# Mutational analysis of a minibinder against an acyl-CoA thioesterase

The target was an acyl-CoA thioesterase from a Clostridiaceae bacterium.

Target sequence: MGEQNDIPGVPDARDFSSERDHGAMVKKRSDSHTEHVQIVMYRHTNGSGRLFGGALLEMIDVVGAICARRHAENQVTTVAIDHLSFRAPAELNSTILLVSEIDSVGNTSMKVRVSTFVETLDGKREEINIAYLTYVALDDNNCPTRVPRLLEDLPGGEGSRT

Starting binder sequence: EKFIIEFWVEEEHIEEVKKALKNFLKESGLEVEKIEVYKKDGKNYLSIEFYSDGPISISFLKALVEAVEDFKDRKR

In silico complex, binder last:
């Protein structure tokens, strides 16, 4: 049986070969794009008749975490919110749309942009919130683990390049 | 590390919301770097930058947002 102690031709576990394997994975930003549609209900308003910012923040974190999970192909945890802008209220019974995409990736981390819109009955959308959240991917031991690179960050990458 | 949070706010509540936020951040041990008020599309926005040595938790942000919303909905 090959042990960890340097069988010829088998990488040493301390050689960071697993980290290089994660770094070799490449995914498009669009592979993790996530949308969630929600009607604002009484429980989201805390009695004010308008979407409570705390309830929206929870929705934002969930949608962002799903986006991050889809990119990482691992469990994730929220480690920070870097920017949060409440631009307009949303009334009880409004339709809101949350849209999330990977903004950037680090070694084990992902910054996700989540935009929230109110959609009027005629289909027009008003952006009511923008947030940037940072997630870290976790392995089966709950330790930070490497995430795939973004195709859009690589030389010659195609797709949603800006 | 700087953190930015912005709120739509009624003109009559701007000063009280600013004071409440400064007190909230001070009691939390955070330093306010900048507070700006600006108008866009006929609405007033309060933008706050504060410095934090570490990441800001979601539970802290919920408490901050709750404090702001209590003042935004009040009338004088």
């Amino acid at each position: 049986m090959g042990e960890q102690n340097d069988i010829p031709g088998v990488p040493d576990a301390r050689d960071f070969s697993s980290e290089r394997d994660h770094g070799a994975m490449v995914k498009k930003r669009s592979d993790s794009h996530t949308e969630h549609v929600q009607i604002v209900m009484y429980r989201h308003t805390n009695g004010s008749g308008r979407l409570f910012g705390g309830a929206l923040l929870e929705m934002i974190d969930v949608v962002g975490a799903i986006c991050a999970r889809r990119h990482a192909e691992n469990q994730v945890t929220t480690v920070a919110i870097d920017h949060l802008s409440f631009r307009a209220p949303a009334e009880l019974n409004s339709t809101i749309l949350l849209v999330s995409e990977i903004d950037s990736v680090g070694n084990t981390s992902m910054k996700v942009r989540v935009s929230t819109f109110v959609e009027t009955l005629d289909g027009k959308r008003e952006e009511i919130n923008i947030a940037y959240l940072t997630y870290v991917a976790l392995d089966d031991n709950n330790c930070p683990t490497r995430v795939p690179r973004l195709l859009e960050d690589l030389p010659g990458g195609e797709g949603s390049r800006t | 590390e700087k953190f930015i949070i912005e709120f739509w706010v009624e003109e009559e509540h701007i000063e009280e919301v600013k004071k409440a936020l400064k007190n909230f951040l001070k009691e939390s041990g955070l330093e306010v770097e900048k507070i700006e008020v600006y108008k866009k599309d006929g609405k007033n926005y309060l933008s706050i930058e504060f410095y934090s040595d570490g990441p800001i938790s979601i539970s802290f942000l919920k408490a901050l947002v709750e404090a702001v919303e209590d003042f935004k909905d009040r009338k004088r």

All structures and all effects on binding were predicted by computation, and none was measured.

## 1. W8L

The W8L mutant was flagged as unchanged in predicted affinity. Binder W8, on the first strand, had hydrogen-bonded backbone to backbone with target F86 and rested against P89. Leucine kept the bond but lost the proline contact, suggesting that the ring contributed little in this design. W8 was retained.

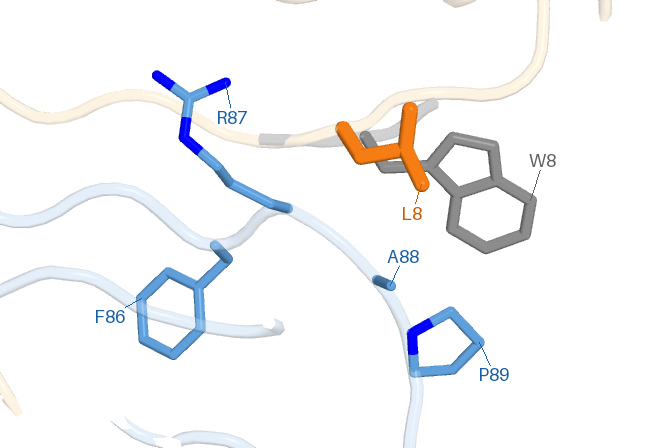
W8L beside target F86 to P89, with the old side chain gray, the new one orange and target residues blue. Throughout, dashed lines are the polar contacts of just the one model drawn; the text follows the consensus of the predictions, so the two can differ.

## 2. D73E

D73E, on the binder's second helix, had a neutral influence on predicted binding. The aspartate had formed a salt bridge with target R50, whereas the longer glutamate lay against S48. Small shifts elsewhere, such as binder W8 reaching target R87, may have compensated. The mutation was not kept.

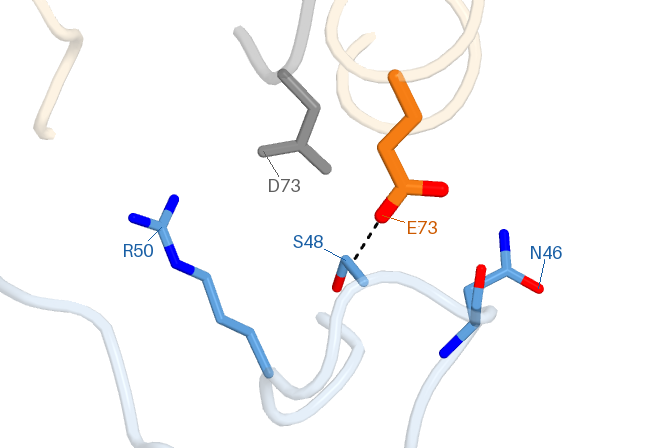
D73E with target N46, S48 and R50.

## 3. K43F and R76S

K43F with R76S, compared with the starting design, produced tighter predicted binding. On the binder's third strand, position 43 exchanged a salt bridge with target E126 for nonpolar contact with A88 and P89, a surface well suited to an aromatic ring. Binder W8 also spread its contacts over target F86, R87 and A88. Position 76 made no lasting contact in either form, so K43F was the likelier cause, though it was not tested alone. This mutant became the best design so far.

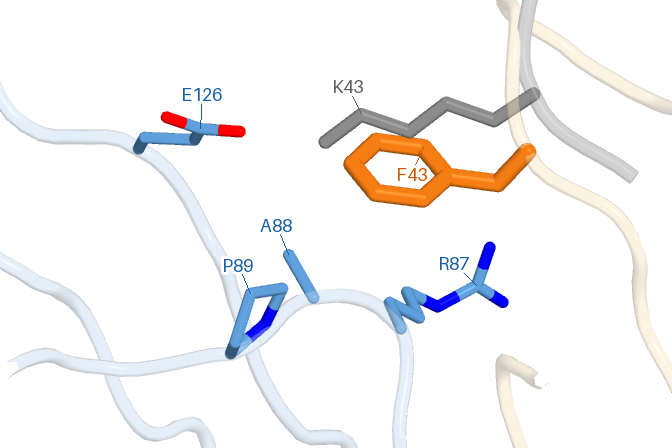
K43F with target R87, A88, P89 and E126.

## 4. F3W

For F3W, predicted affinity went down. Binder F3, on the first strand, had leaned on target I81. Tryptophan touched both I81 and D82, but neighbouring binder I4 lost its backbone hydrogen bond to target L84. The larger ring may have crowded this end of the paired strands, and it was rejected.

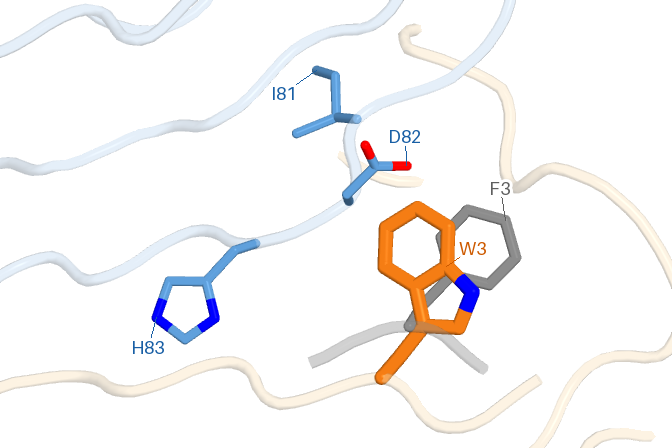
F3W with target I81, D82 and H83.

## 5. E6Q and F43H

E6Q and F43H together disfavored binding in the prediction. Glutamine preserved what binder E6 had done on the first strand: backbone bonds to target L84 and F86, and contact and a hydrogen bond with S85. The smaller, more polar H43 lost hold of target A88 and P89. That loss offered the more visible explanation, although removing the charge at position 6 could also have mattered. Neither mutation was kept.

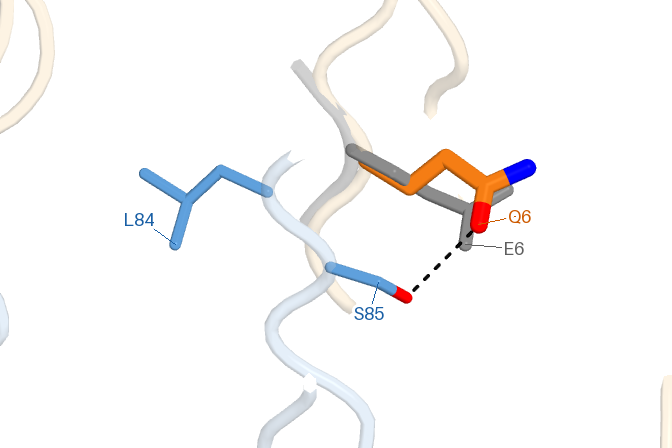
E6Q with target L84 and S85.

## 6. E69R and K72I

E69R and K72I, both on the second helix, gave predicted binding equivalent to that of the best design so far. Binder E69 had lain against target F52 and G53 and bonded to the G53 backbone; arginine instead brought a positive charge near target R50. Binder D70 formed bonds to the backbone of target G53 and G54, possibly replacing the lost acid. K72 had only grazed the target, and isoleucine made no steady contact. The pair was set aside.

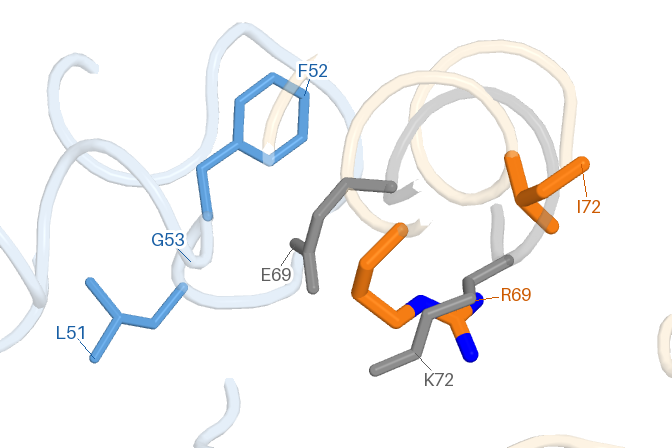
E69R and K72I with target L51, F52 and G53.

## 7. E6Q and F7L

The mutant carrying E6Q and F7L showed a large fall in predicted affinity and was discarded. No reliable bound arrangement emerged, so its contacts could not be read. Binder F7 had pressed against target F86, and since E6Q had earlier been compatible with strand pairing, losing this aromatic contact was a plausible, though unisolated, cause.

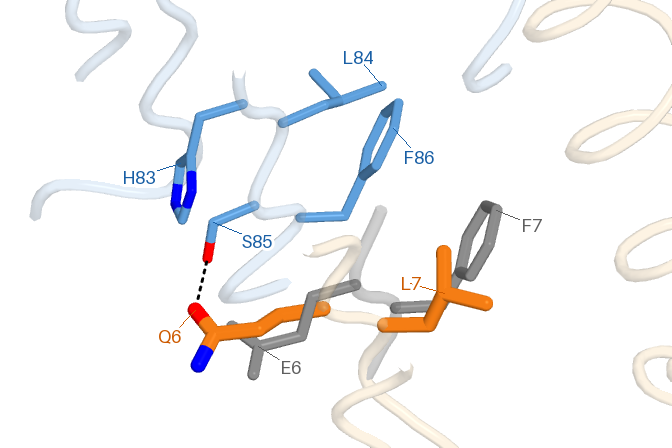
E6Q and F7L with target H83, L84, S85 and F86.

## 8. E1R and E6K

E1R and E6K, within the binder's first strand, were predicted to disfavor binding strongly, and the complex could not be modelled with confidence. Binder E1 had only brushed target A80, whereas E6 sat in the middle of the strand pairing. Both mutations reversed a negative charge, and a lysine in the segment that leads to target R87 may have been repelled. Both were dropped.

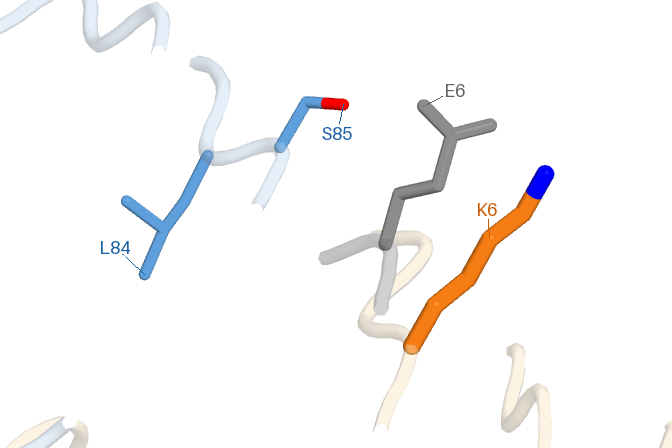
E6K with target L84 and S85.

## 9. E6R and E66D

E6R with E66D, compared with the best design so far, produced far looser predicted binding and was not kept. Binder E6 had paired with target L84 to F86, and E66, on the second helix, had touched F52. The mutant's placement was too uncertain to show what became of either. The result fitted an intolerance of positive charge at position 6, without excluding a cost from shortening residue 66.

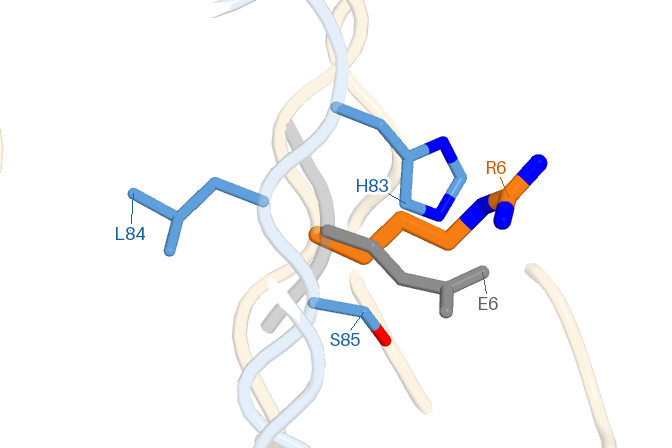
E6R, laid onto the earlier design's pose, with target H83, L84 and S85.

## 10. E6M and E69Y

Predicted affinity fell for the E6M and E69Y mutant. Methionine kept the backbone pairing but could not hydrogen-bond to target S85 as glutamate had. Binder Y69 left target F52 and G53 for F86, while binder W8 lost its packing against F86 and F43 lost target A88. The bulky tyrosine may have disturbed these aromatic contacts, but the two effects could not be separated. The pair was rejected.

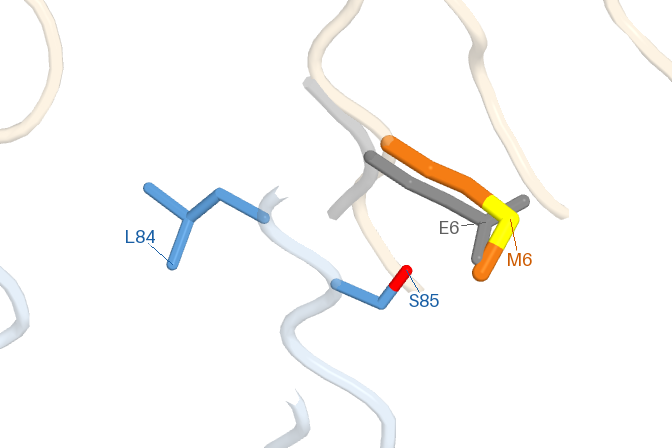
E6M with target L84 and S85.

## 11. I4R and Y45Q

I4R and Y45Q had no net influence on predicted binding. Binder I4 had touched target H83 and bonded to the L84 backbone, whereas arginine scarcely reached either. On the third strand, glutamine reproduced the tyrosine's contact and hydrogen bond with target R87. Binder I5 gained contact with target L84, and I56 a backbone bond to I81, perhaps offsetting the loss. Neither mutation was carried forward.

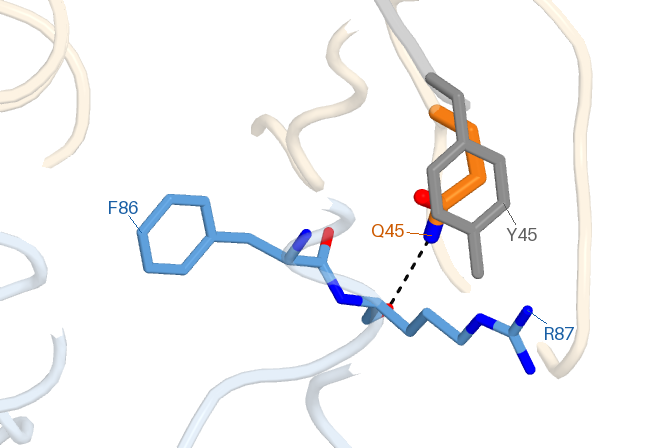
Y45Q with target F86 and R87.

## 12. E6K and E66K

E6K with E66K produced much weaker predicted binding than the best design so far and was discarded. The mutations placed positive charges where the binder had met target S85 and F52, and no credible complex was obtained. A basic residue at position 6 had now accompanied this outcome with different partners, which made it the leading suspect.

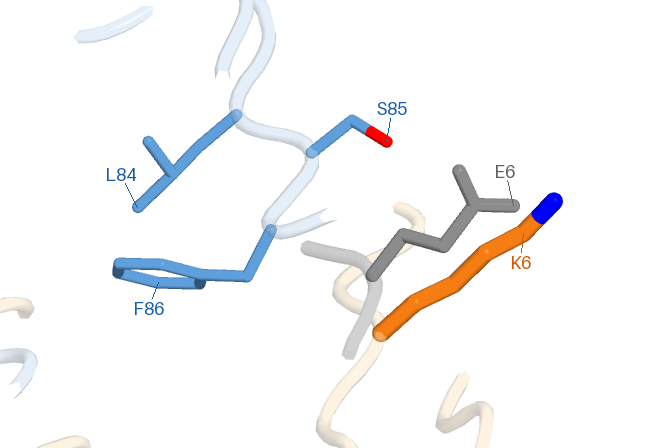
E6K with target L84, S85 and F86.

## 13. F3A

For F3A, predicted affinity went up. Alanine gave up the ring's contact with target I81 and touched D82, while binder I56, in a loop, gained a backbone bond to I81. Taken with the decline for tryptophan, this suggested that a small side chain let the binder settle closer to the target strand. The mutant became the best design so far.

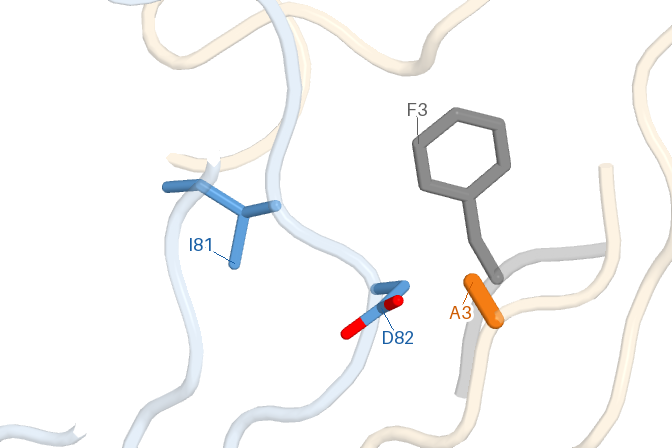
F3A with target I81 and D82.

## 14. E6T and L61M

E6T and L61M together favored binding in the prediction. Threonine, a β-branched residue suited to strands, kept the backbone pairing and the contact with target S85, although the hydrogen bond to S85 was lost. On the second helix, binder L61 had touched only target I81, while the longer, flexible methionine also reached L57 and L84. Binder I58 gained target T78, and K62 gained G54. Fuller nonpolar packing and a better strand residue could each have contributed, and both mutations were carried forward in the new best design so far.

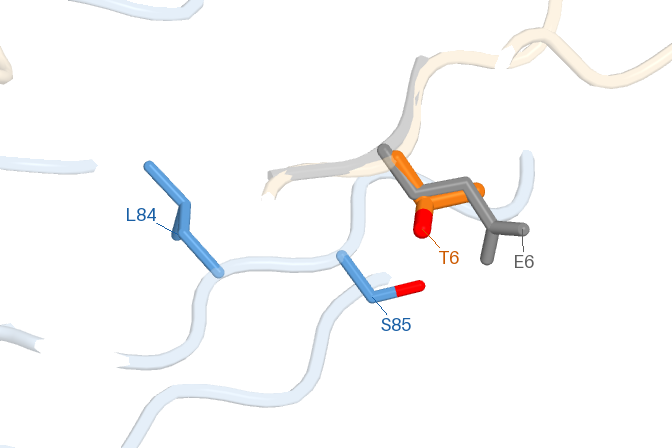
E6T with target L84 and S85.

## 15. I58L and D73E

I58L with D73E, compared with the best design so far, produced equivalent predicted binding. On the second helix, leucine met the same target residues as isoleucine: L57, D61, T78 and I81. Either acid at binder position 73 only skimmed target S48. These conservative mutations were not adopted.

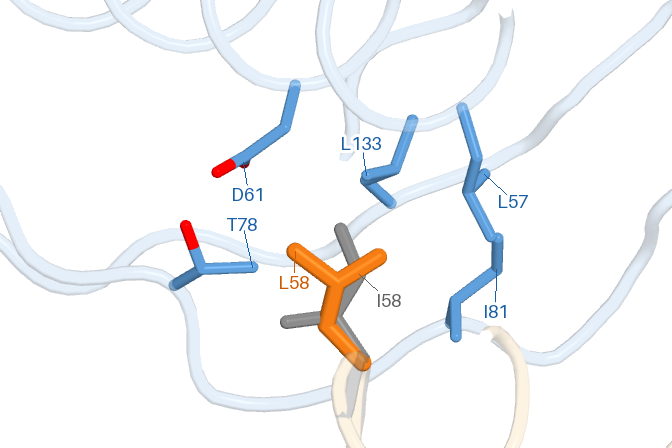
I58L with target L57, D61, T78, I81 and L133.

## 16. K40R and I58L

Predicted affinity stayed flat for K40R with I58L. On the binder's second strand, arginine preserved the positive charge that lysine had held near target R87, so any repulsion presumably remained. Binder L58 lost target I81 this time but kept its other contacts. The pair was not retained.

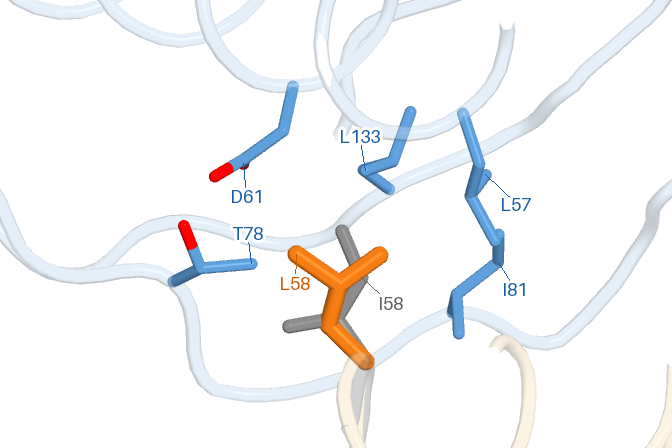
I58L with target L57, D61, T78, I81 and L133.

## 17. I56V and E69D

I56V and E69D were predicted to be neutral for binding. Binder V56 kept the bond to target I81, which involved only backbone atoms. The shorter D69 still touched target F52 and bonded to the backbone of G54 as well as G53, while binder E66 lost F52 and K62 shifted from target E58 to L57. Gains and losses appeared to balance, and neither mutation was kept.

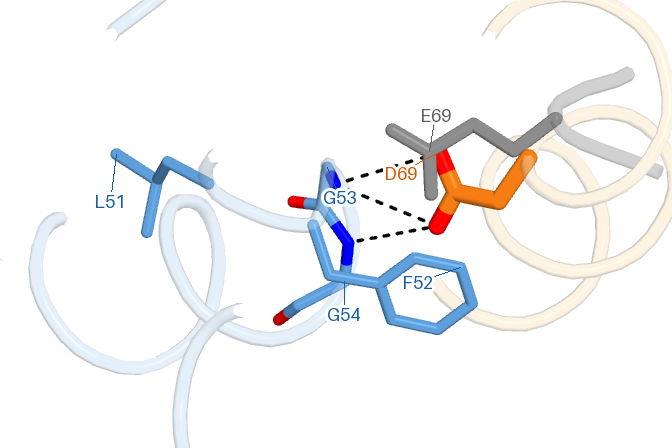
E69D with target L51, F52, G53 and G54.

## 18. I4V

I4V produced predicted binding equivalent to that of the best design so far. Binder I4 had formed backbone bonds with target D82 and L84, and valine, also β-branched, maintained them. The extra carbon of isoleucine seemed dispensable, and I4 was left in place.

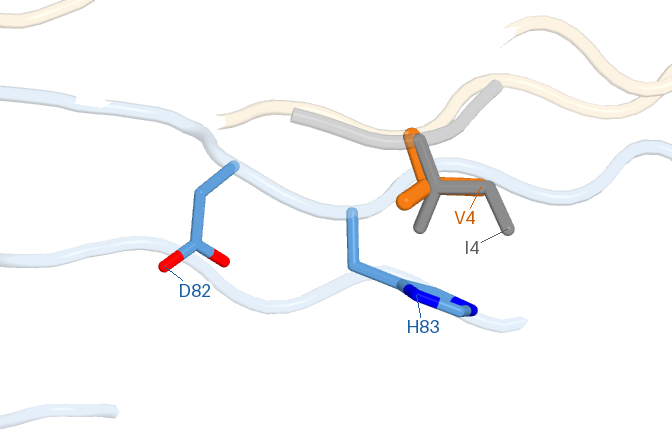
I4V with target D82 and H83.

## The final design and what the predictions favored

The best design overall was mutant 14, carrying F3A, E6T, K43F, L61M and R76S. It was predicted to bind far better than the starting design, with a confidently modelled interface.

Final binder sequence: EKAIITFWVEEEHIEEVKKALKNFLKESGLEVEKIEVYKKDGFNYLSIEFYSDGPISISFMKALVEAVEDFKDRKS

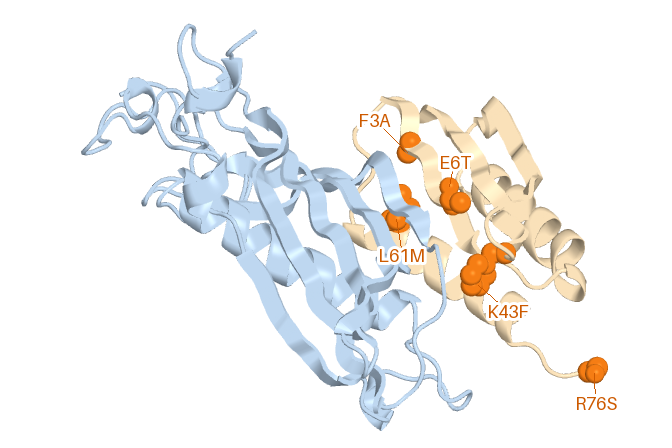
The final complex, with the target pale blue, the binder pale orange and side chains that differ from the start as orange spheres.

The predictions favored a binder whose first strand paired with target D82 to F86 through the backbone of positions 4, 6 and 8. Position 3 did best when small, the only gain traced to a single mutation. Position 4 accepted isoleucine or valine, and position 6 suited glutamate or threonine. Keeping phenylalanine at position 7, against target F86, appeared prudent.

Nonpolar packing was favored on either side of this strand. Binder F43 and W8 covered target A88 and P89, while a branched aliphatic residue at 58 and methionine at 61 covered the patch around target L57, I81 and L84. Either acid at binder position 69 could bond to the backbone of target G53, and the salt bridges to target R50 and E126 proved dispensable.

The predictions argued against tryptophan at binder position 3 and, most strongly, against lysine or arginine at position 6, although those were always tested with a second mutation. Leucine at 7, histidine at 43 and tyrosine at 69 were also suspect, but each appeared only alongside a change at position 6.